# Nanobody variants against a DUF1294 domain-containing protein

The starting design is a 124-residue nanobody (VHH), modelled against helices and loops of a DUF1294 domain-containing protein from Cacopsylla melanoneura.

Target: MELIMVMQNYLRYFLFTWHFLYFFAIPGCVWYVYLDDKEAAEEQQRLRAQGRNEYRYRTPEKDLLTVTLISPIGAWLAMYISRHKVSKQKFWNGLYCSIFLHFCLYIYAKGEEWI

Starting design: EVQLVESGGGVVQPGRSLRLSCAASGFDFEDYQMHWVRQAPGKGLEWIGNINDDGDALYNPSLKSLVTISRDDSTNTLYLQMNSLRAEDTAIYYCAKLGDYPYDYYYYYDKDYWGKGTLVTVSS

This is the structural model for those sequences.
């Protein structure tokens, strides 16, 4: 009896934790990954303007598109608010694909788990 | 092979505006920062500015109020807008892909590529 109530409370805490991860923590990490690449691009630009031959590592575009699949919320924040990769159609296409896949996964999970 | 072709130069009256274009081919234009440089008759090269792959431009402070750099990655074209032209702006204007690596290189320089230049003459 009391164990059922305790288990239901654990389930609610797990669901809250999952919502926090999905809507805040993971998007924040994905947004940071984009911002790190934006800072590297700006640093390369400043160094070259000074005539310096120093290099800064840039995050490969396939890795940025991969994290976009993980969290379209984070990628959208990076592209819209931080203005990184906004001119590149492949990133908008990647964002739309990610949104579509997350929507499909939601629909499938809802149908399987709770009819 | 990398090719850069400038256009839009010509004779223009002082105080007028002129827009130069640079058509790029032979590389993934959208991934690279691009530069404008000019050379007045009998003078050295003067860096005008650059533009990164996000479209953010940096300018030579002495020219900042006179020029605007933009890019169109869908047409692989770099632009230089010049306003309030003066006789001292008479020069050959070059676009350049200067040797930066966008990804995963740590022991290579990509070489510098320059266009042939386009002549701008500002004549009263």
């Amino acid at each position: 009896m009391e164990l059922i109530m305790v288990m239901q409370n654990y389930l609610r805490y797990f669901l809250f934790t999952w919502h926090f991860l999905y809507f805040f923590a993971i998007p924040g990490c994905v947004w940071y990954v984009y911002l790190d690449d934006k800072e590297a691009a700006e640093e390369q630009q400043r160094l070259r303007a000074q005539g310096r031959n120093e290099y800064r590592y840039r995050t490969p575009e396939k890795d940025l598109l991969t994290v976009t699949l993980i969290s379209p919320i984070g990628a959208w924040l990076a592209m819209y608010i931080s203005r990184h990769k906004v001119s590149k159609q492949k990133f908008w296409n990647g964002l739309y694909c990610s949104i579509f896949l997350h929507f499909c996964l939601y629909i499938y999970a809802k149908g399987e788990e709770w009819i | 092979e990398v090719q850069l072709v400038e256009s839009g130069g010509g004779v223009v009256q002082p105080g007028r505006s002129l827009r130069l274009s640079c058509a790029a081919s032979g590389f993934d234009f959208e991934d690279y920062q691009m530069h404008w440089v000019r050379q007045a008759p009998g003078k050295g090269l003067e860096w005008i500015g650059n533009i990164n792959d996000d479209g953010d431009a940096l300018y030579n402070p002495s020219l900042k109020s006179l020029v605007t750099i933009s890019r169109d990655d869908s047409t692989n074209t770099l632009y230089l807008q010049m306003n309030s032209l003066r006789a001292e702006d008479t020069a050959i204007y070059y676009c350049a892909k200067l040797g930066d690596y966008p990804y995963d290189y740590y022991y290579y320089y990509d070489k510098d590529y320059w266009g042939k230049g386009t002549l701008v003459t500002v004549s009263s």

All structures and effects reported here are computed predictions, not measurements. Numbering is sequential along each chain and follows no antibody scheme.

In the binder's CDR2, N50, N52 and L58 surround the target's helical Q45, while D53 and D54 form salt bridges with basic target residues. CDR1 reaches target K88, K90 and R48, and CDR3 meets R48 and the loop from Y55 to P60. A change is carried forward only when its step improves on the running best.

## 1. D54W+D104L

Relative to the running best, D54W+D104L weakens the predicted association. Binder D54 bonds with target K38, H84 and K85, whereas D104 in CDR3 only grazes Y57 and P60. The variant has no reliable pose. Losing D54 is a plausible cause, but the two changes are not separated.

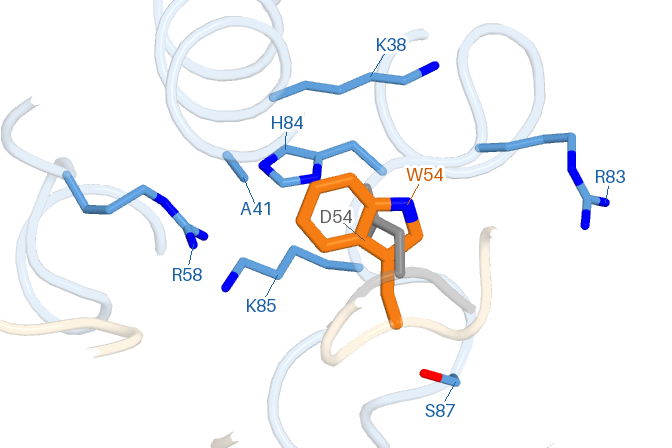
D54W near target K38, H84 and K85, with the old side chain gray, the new one orange and target residues blue. Here and below, any dashes link polar atoms that lie close in one sampled model; the text counts only contacts that most of the models share.

## 2. L58Q

If L58Q is introduced, binding is expected to weaken. The binder's leucine lies against target Q45 and R46, and the glutamine variant cannot be placed with confidence. A polar amide may cover the aliphatic parts of those side chains less well.

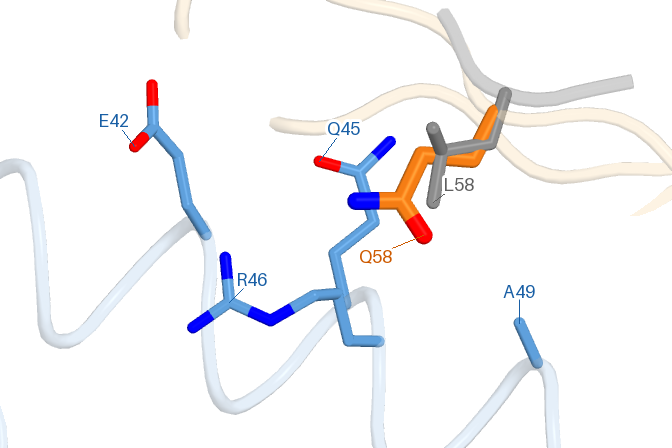
L58Q beside target Q45 and R46.

## 3. D100E

D100E and the running best are predicted to be equivalent. This CDR3 residue trades a salt bridge with target R48 for a hydrogen bond and packing with Q44, while binder Y103 leaves target T59 and P60. The gains and losses appear to balance.

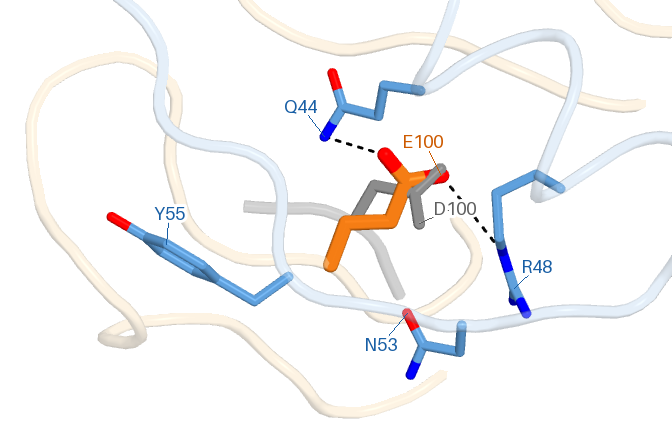
D100E with target Q44 and R48.

## 4. E30W

E30W is worth a look, because it leaves predicted binding about the same. Tryptophan keeps this CDR1 position's backbone hydrogen bond to target K88 and adds packing there, perhaps offsetting the lost salt bridge with K90.

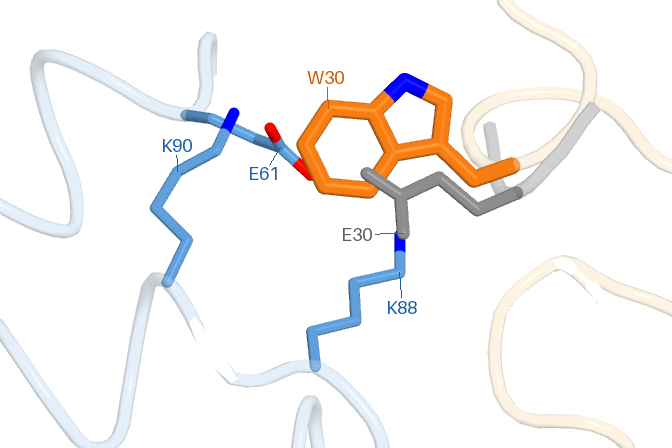
E30W near target K88 and K90.

## 5. D53N+D112M

As a variant of the running best, D53N+D112M is predicted to be a far weaker binder. It removes the charges that pair binder D53 with target R58, K85 and K88, and D112 in CDR3 with target R48. No dependable pose emerges, and either loss could be responsible.

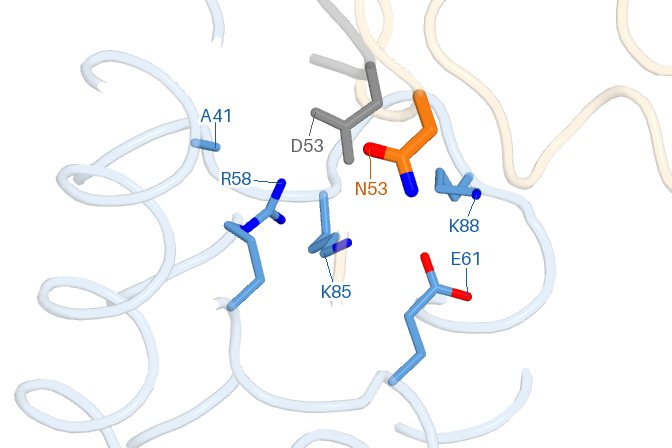
D53N among target R58, K85 and K88.

## 6. N50S+D54Y

The N50S+D54Y variant is assessed here, and its predicted binding is weaker than that of the running best. Serine may be too short for the hydrogen bonds of binder N50 to target Q45, and tyrosine cannot reproduce the D54 salt bridge with target K38. The pose is uncertain, and neither change is isolated.

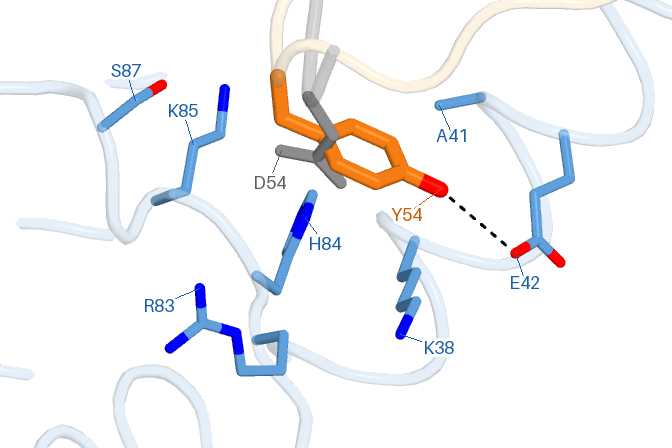
D54Y near target K38, H84 and K85.

## 7. D100K+Y101F

Relative to the running best, D100K+Y101F leaves the modelled association essentially unaltered. Phenylalanine still rests on target Y55, while lysine loses the R48 salt bridge and finds no steady partner. Binder Q33 and L98 gain packing on target Q45 and R48, respectively, as binder E30 loses its bonds and Y103 leaves target T59. An acid at position 100 appears dispensable.

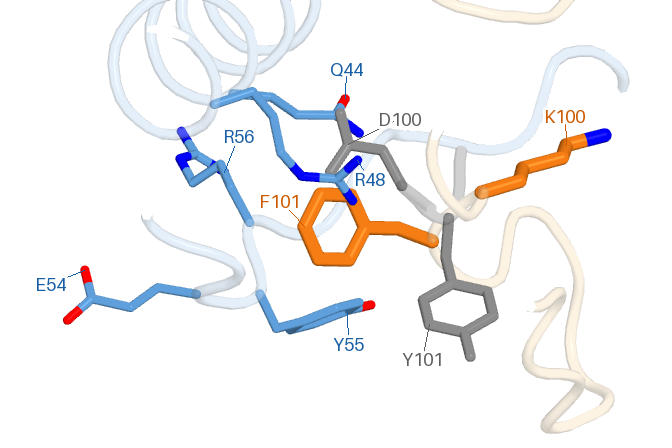
D100K+Y101F with target R48 and Y55.

## 8. N52Q

If N52Q is introduced, binding is expected to weaken greatly. Binder N52 hydrogen-bonds to and packs against target Q45. Glutamine offers the same amide one methylene farther out, yet yields no reliable pose, suggesting that reach matters here.

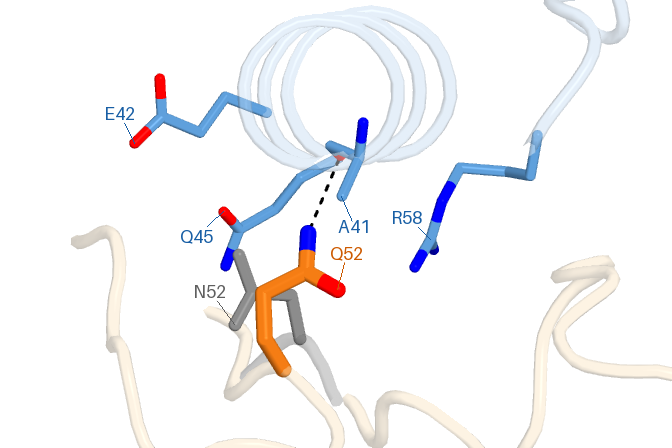
N52Q beside target A41, E42 and Q45.

## 9. I51Q+L98Q

I51Q+L98Q, set against the running best, is predicted to be much weaker. I51 in CDR2 and L98 in CDR3 only brush target Q45 and R48, so direct contacts do not explain the result, and the variant's placement is unresolved. One or both hydrophobic residues may support the binder's loops.

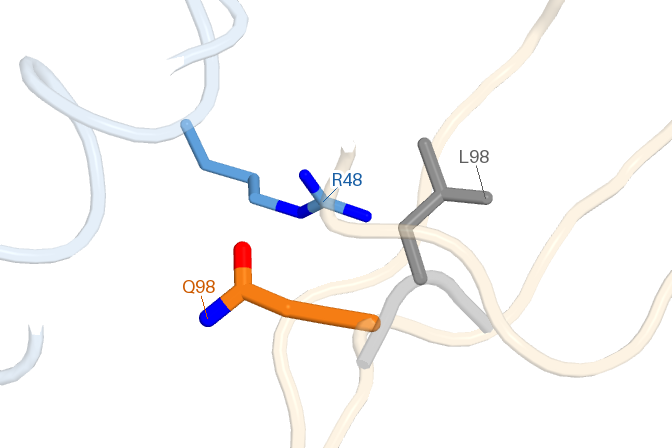
L98Q near target R48, with the variant laid onto the earlier design's pose.

## 10. D31Y

D31Y merits a look, because it improves predicted binding and becomes the running best. The CDR1 aspartate pairs with target K88 but sits near the like-charged E61. Tyrosine packs against E61 and hydrogen-bonds to it and K90, plausibly turning repulsion into useful contact. Binder Y103 gains a hydrogen bond to target K85, although D53 and D54 lose their respective salt bridges with target K88 and K38.

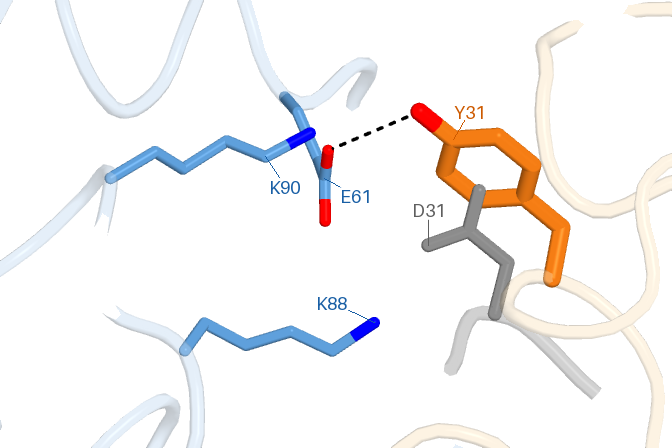
D31Y with target E61, K88 and K90.

## 11. D56R

As a variant of the running best, D56R is a weaker binder in the prediction. This CDR2 change replaces a like-charge approach to target E42 with a salt bridge and keeps the backbone bond to Q45. However, arginine sits near target R46, and binder Y103 loses its bond to target K85. These costs may outweigh the new pairing.

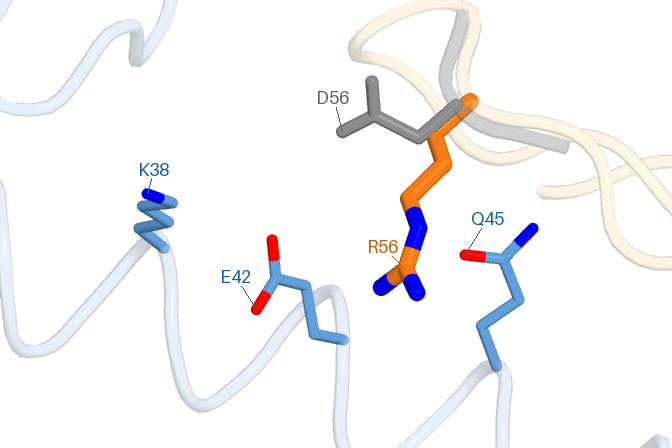
D56R near target K38, E42 and Q45.

## 12. D54G

For the D54G variant, computed binding is weaker than that of the running best. Glycine retains a backbone hydrogen bond to target S87 but gives up the hydrogen bond and packing with H84. Together with the paired tryptophan and tyrosine changes, this suggests that a small acid suits this basic loop.

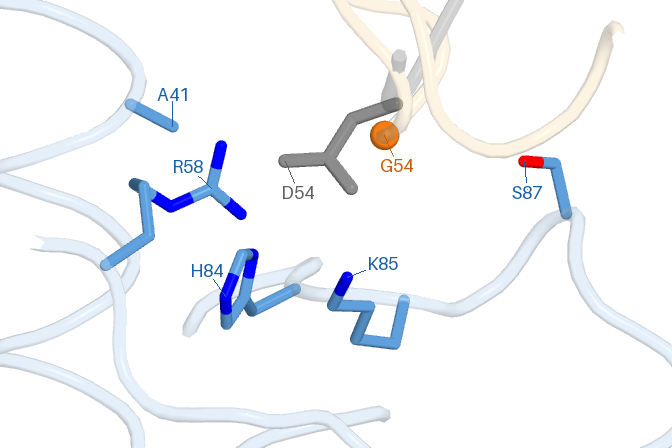
D54G beside target H84, K85 and S87.

## 13. Q33I

Relative to the running best, Q33I strengthens the predicted association and is carried forward. Glutamine at this CDR1 position packs only against target R48, whereas isoleucine also covers Q44 and Q45. The branched, nonpolar side chain probably fits this helix face better.

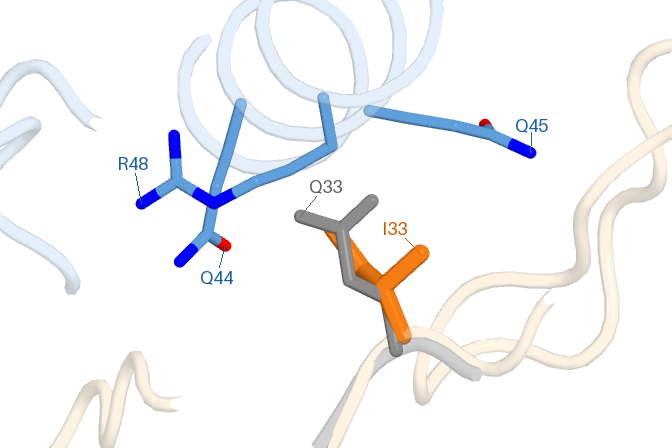
Q33I against target Q44, Q45 and R48.

## 14. L58R+D100G

If L58R+D100G is introduced, binding is expected to improve, and both changes are kept. The new arginine preserves packing on target Q45 and R46 despite sharing the charge of R46. Glycine replaces a salt bridge and packing at target R48 with a backbone hydrogen bond.

Elsewhere, binder Y105 gains packing on target Y55, and binder D54 shifts from target H84 to K85. Target E61 loses its bond to binder Y31 and now lies near the like-charged binder D53. Neither change can be credited alone.

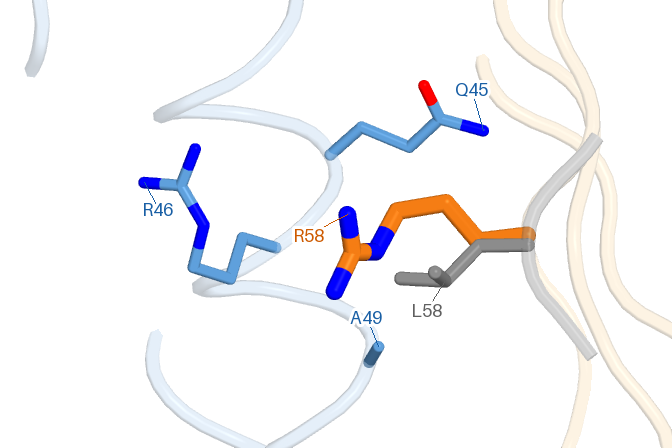
L58R beside target Q45, R46 and A49.

## 15. Y31D+I33A

Y31D+I33A, compared with the running best, is predicted to be far weaker. It removes the tyrosine that bonds to target K90 and trims the side chain covering Q44 and Q45. No trustworthy pose results. Both positions matter individually in earlier steps, but their shares of this loss are unknown.

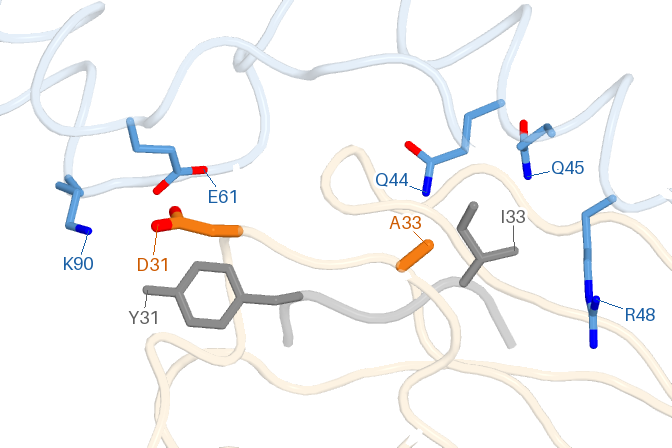
Y31D+I33A with target Q44, Q45, E61 and K90.

## 16. N50L

N50L deserves a look, because it sharply impairs predicted binding. Leucine packs against target Q45, R48 and A49 but cannot make the asparagine's hydrogen bonds to the Q45 side chain and backbone. Binder N52 also loses its bond to Q45, and P102 and Y108 lose contacts with target Q44. Added packing seems a poor substitute for this polar network.

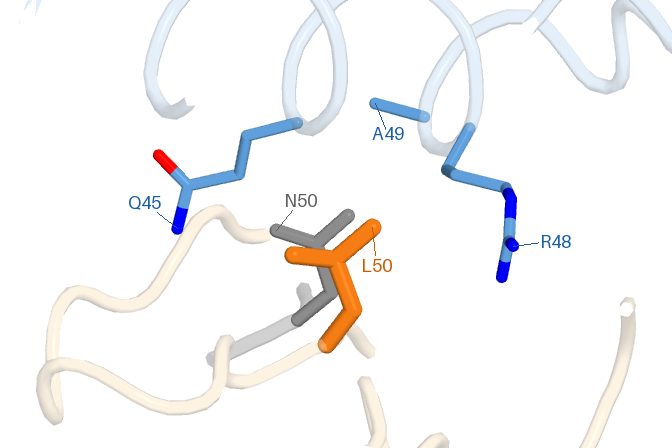
N50L against target Q45, R48 and A49.

## 17. Y31E

As a variant of the running best, Y31E is predicted to bind far more weakly. The tyrosine that hydrogen-bonds to target K90 is gone, and the pose is unresolved. As with aspartate here, repulsion from target E61 is a plausible cause.

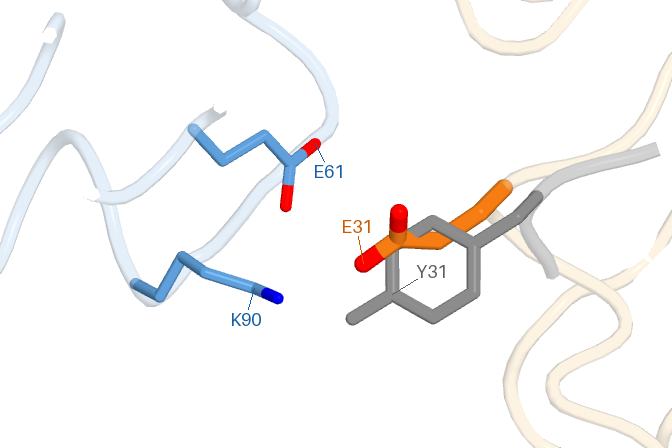
Y31E near target E61 and K90.

## The final design and what the predictions favor

The best design overall comes from step 14 and carries D31Y+Q33I+L58R+D100G. Its predicted binding is far better than that of the start, and its interface is modelled with moderate confidence.

Final design: EVQLVESGGGVVQPGRSLRLSCAASGFDFEYYIMHWVRQAPGKGLEWIGNINDDGDARYNPSLKSLVTISRDDSTNTLYLQMNSLRAEDTAIYYCAKLGGYPYDYYYYYDKDYWGKGTLVTVSS

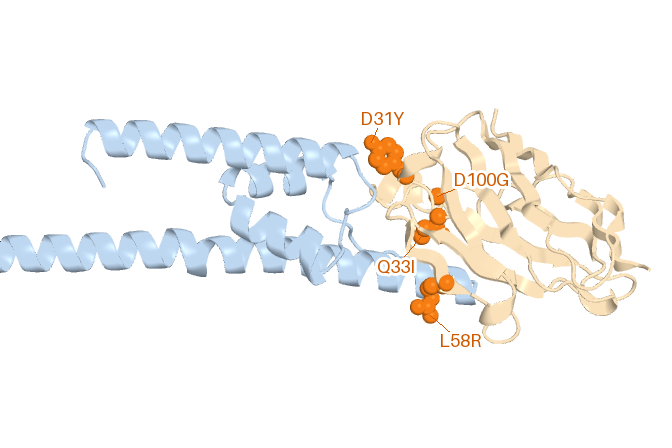
The final complex, with the target pale blue, the binder pale orange and side chains that differ from the start as orange spheres.

The predictions favor a binder built around target Q45, with short, hydrogen-bonding asparagines at binder positions 50 and 52, nonpolar isoleucine at 33, and a side chain at 58 that maintains packing, as leucine and arginine do. Tyrosine is favored at 31, near target E61 and K90. Aspartates at 53 and 54 complement target R58 and K85, though only position 54 is varied alone. In CDR3, Y103, Y105, Y108 and Y109 line the target from N53 to E61, but their individual contributions are untested.

Binder positions 30 and 100 appear tolerant. The predictions argue against acids at 31, leucine at 50, a longer amide at 52, glycine at 54, arginine at 56 and glutamine at 58. They also disfavor neutralizing D53 and D112 together, or making both I51 and L98 polar.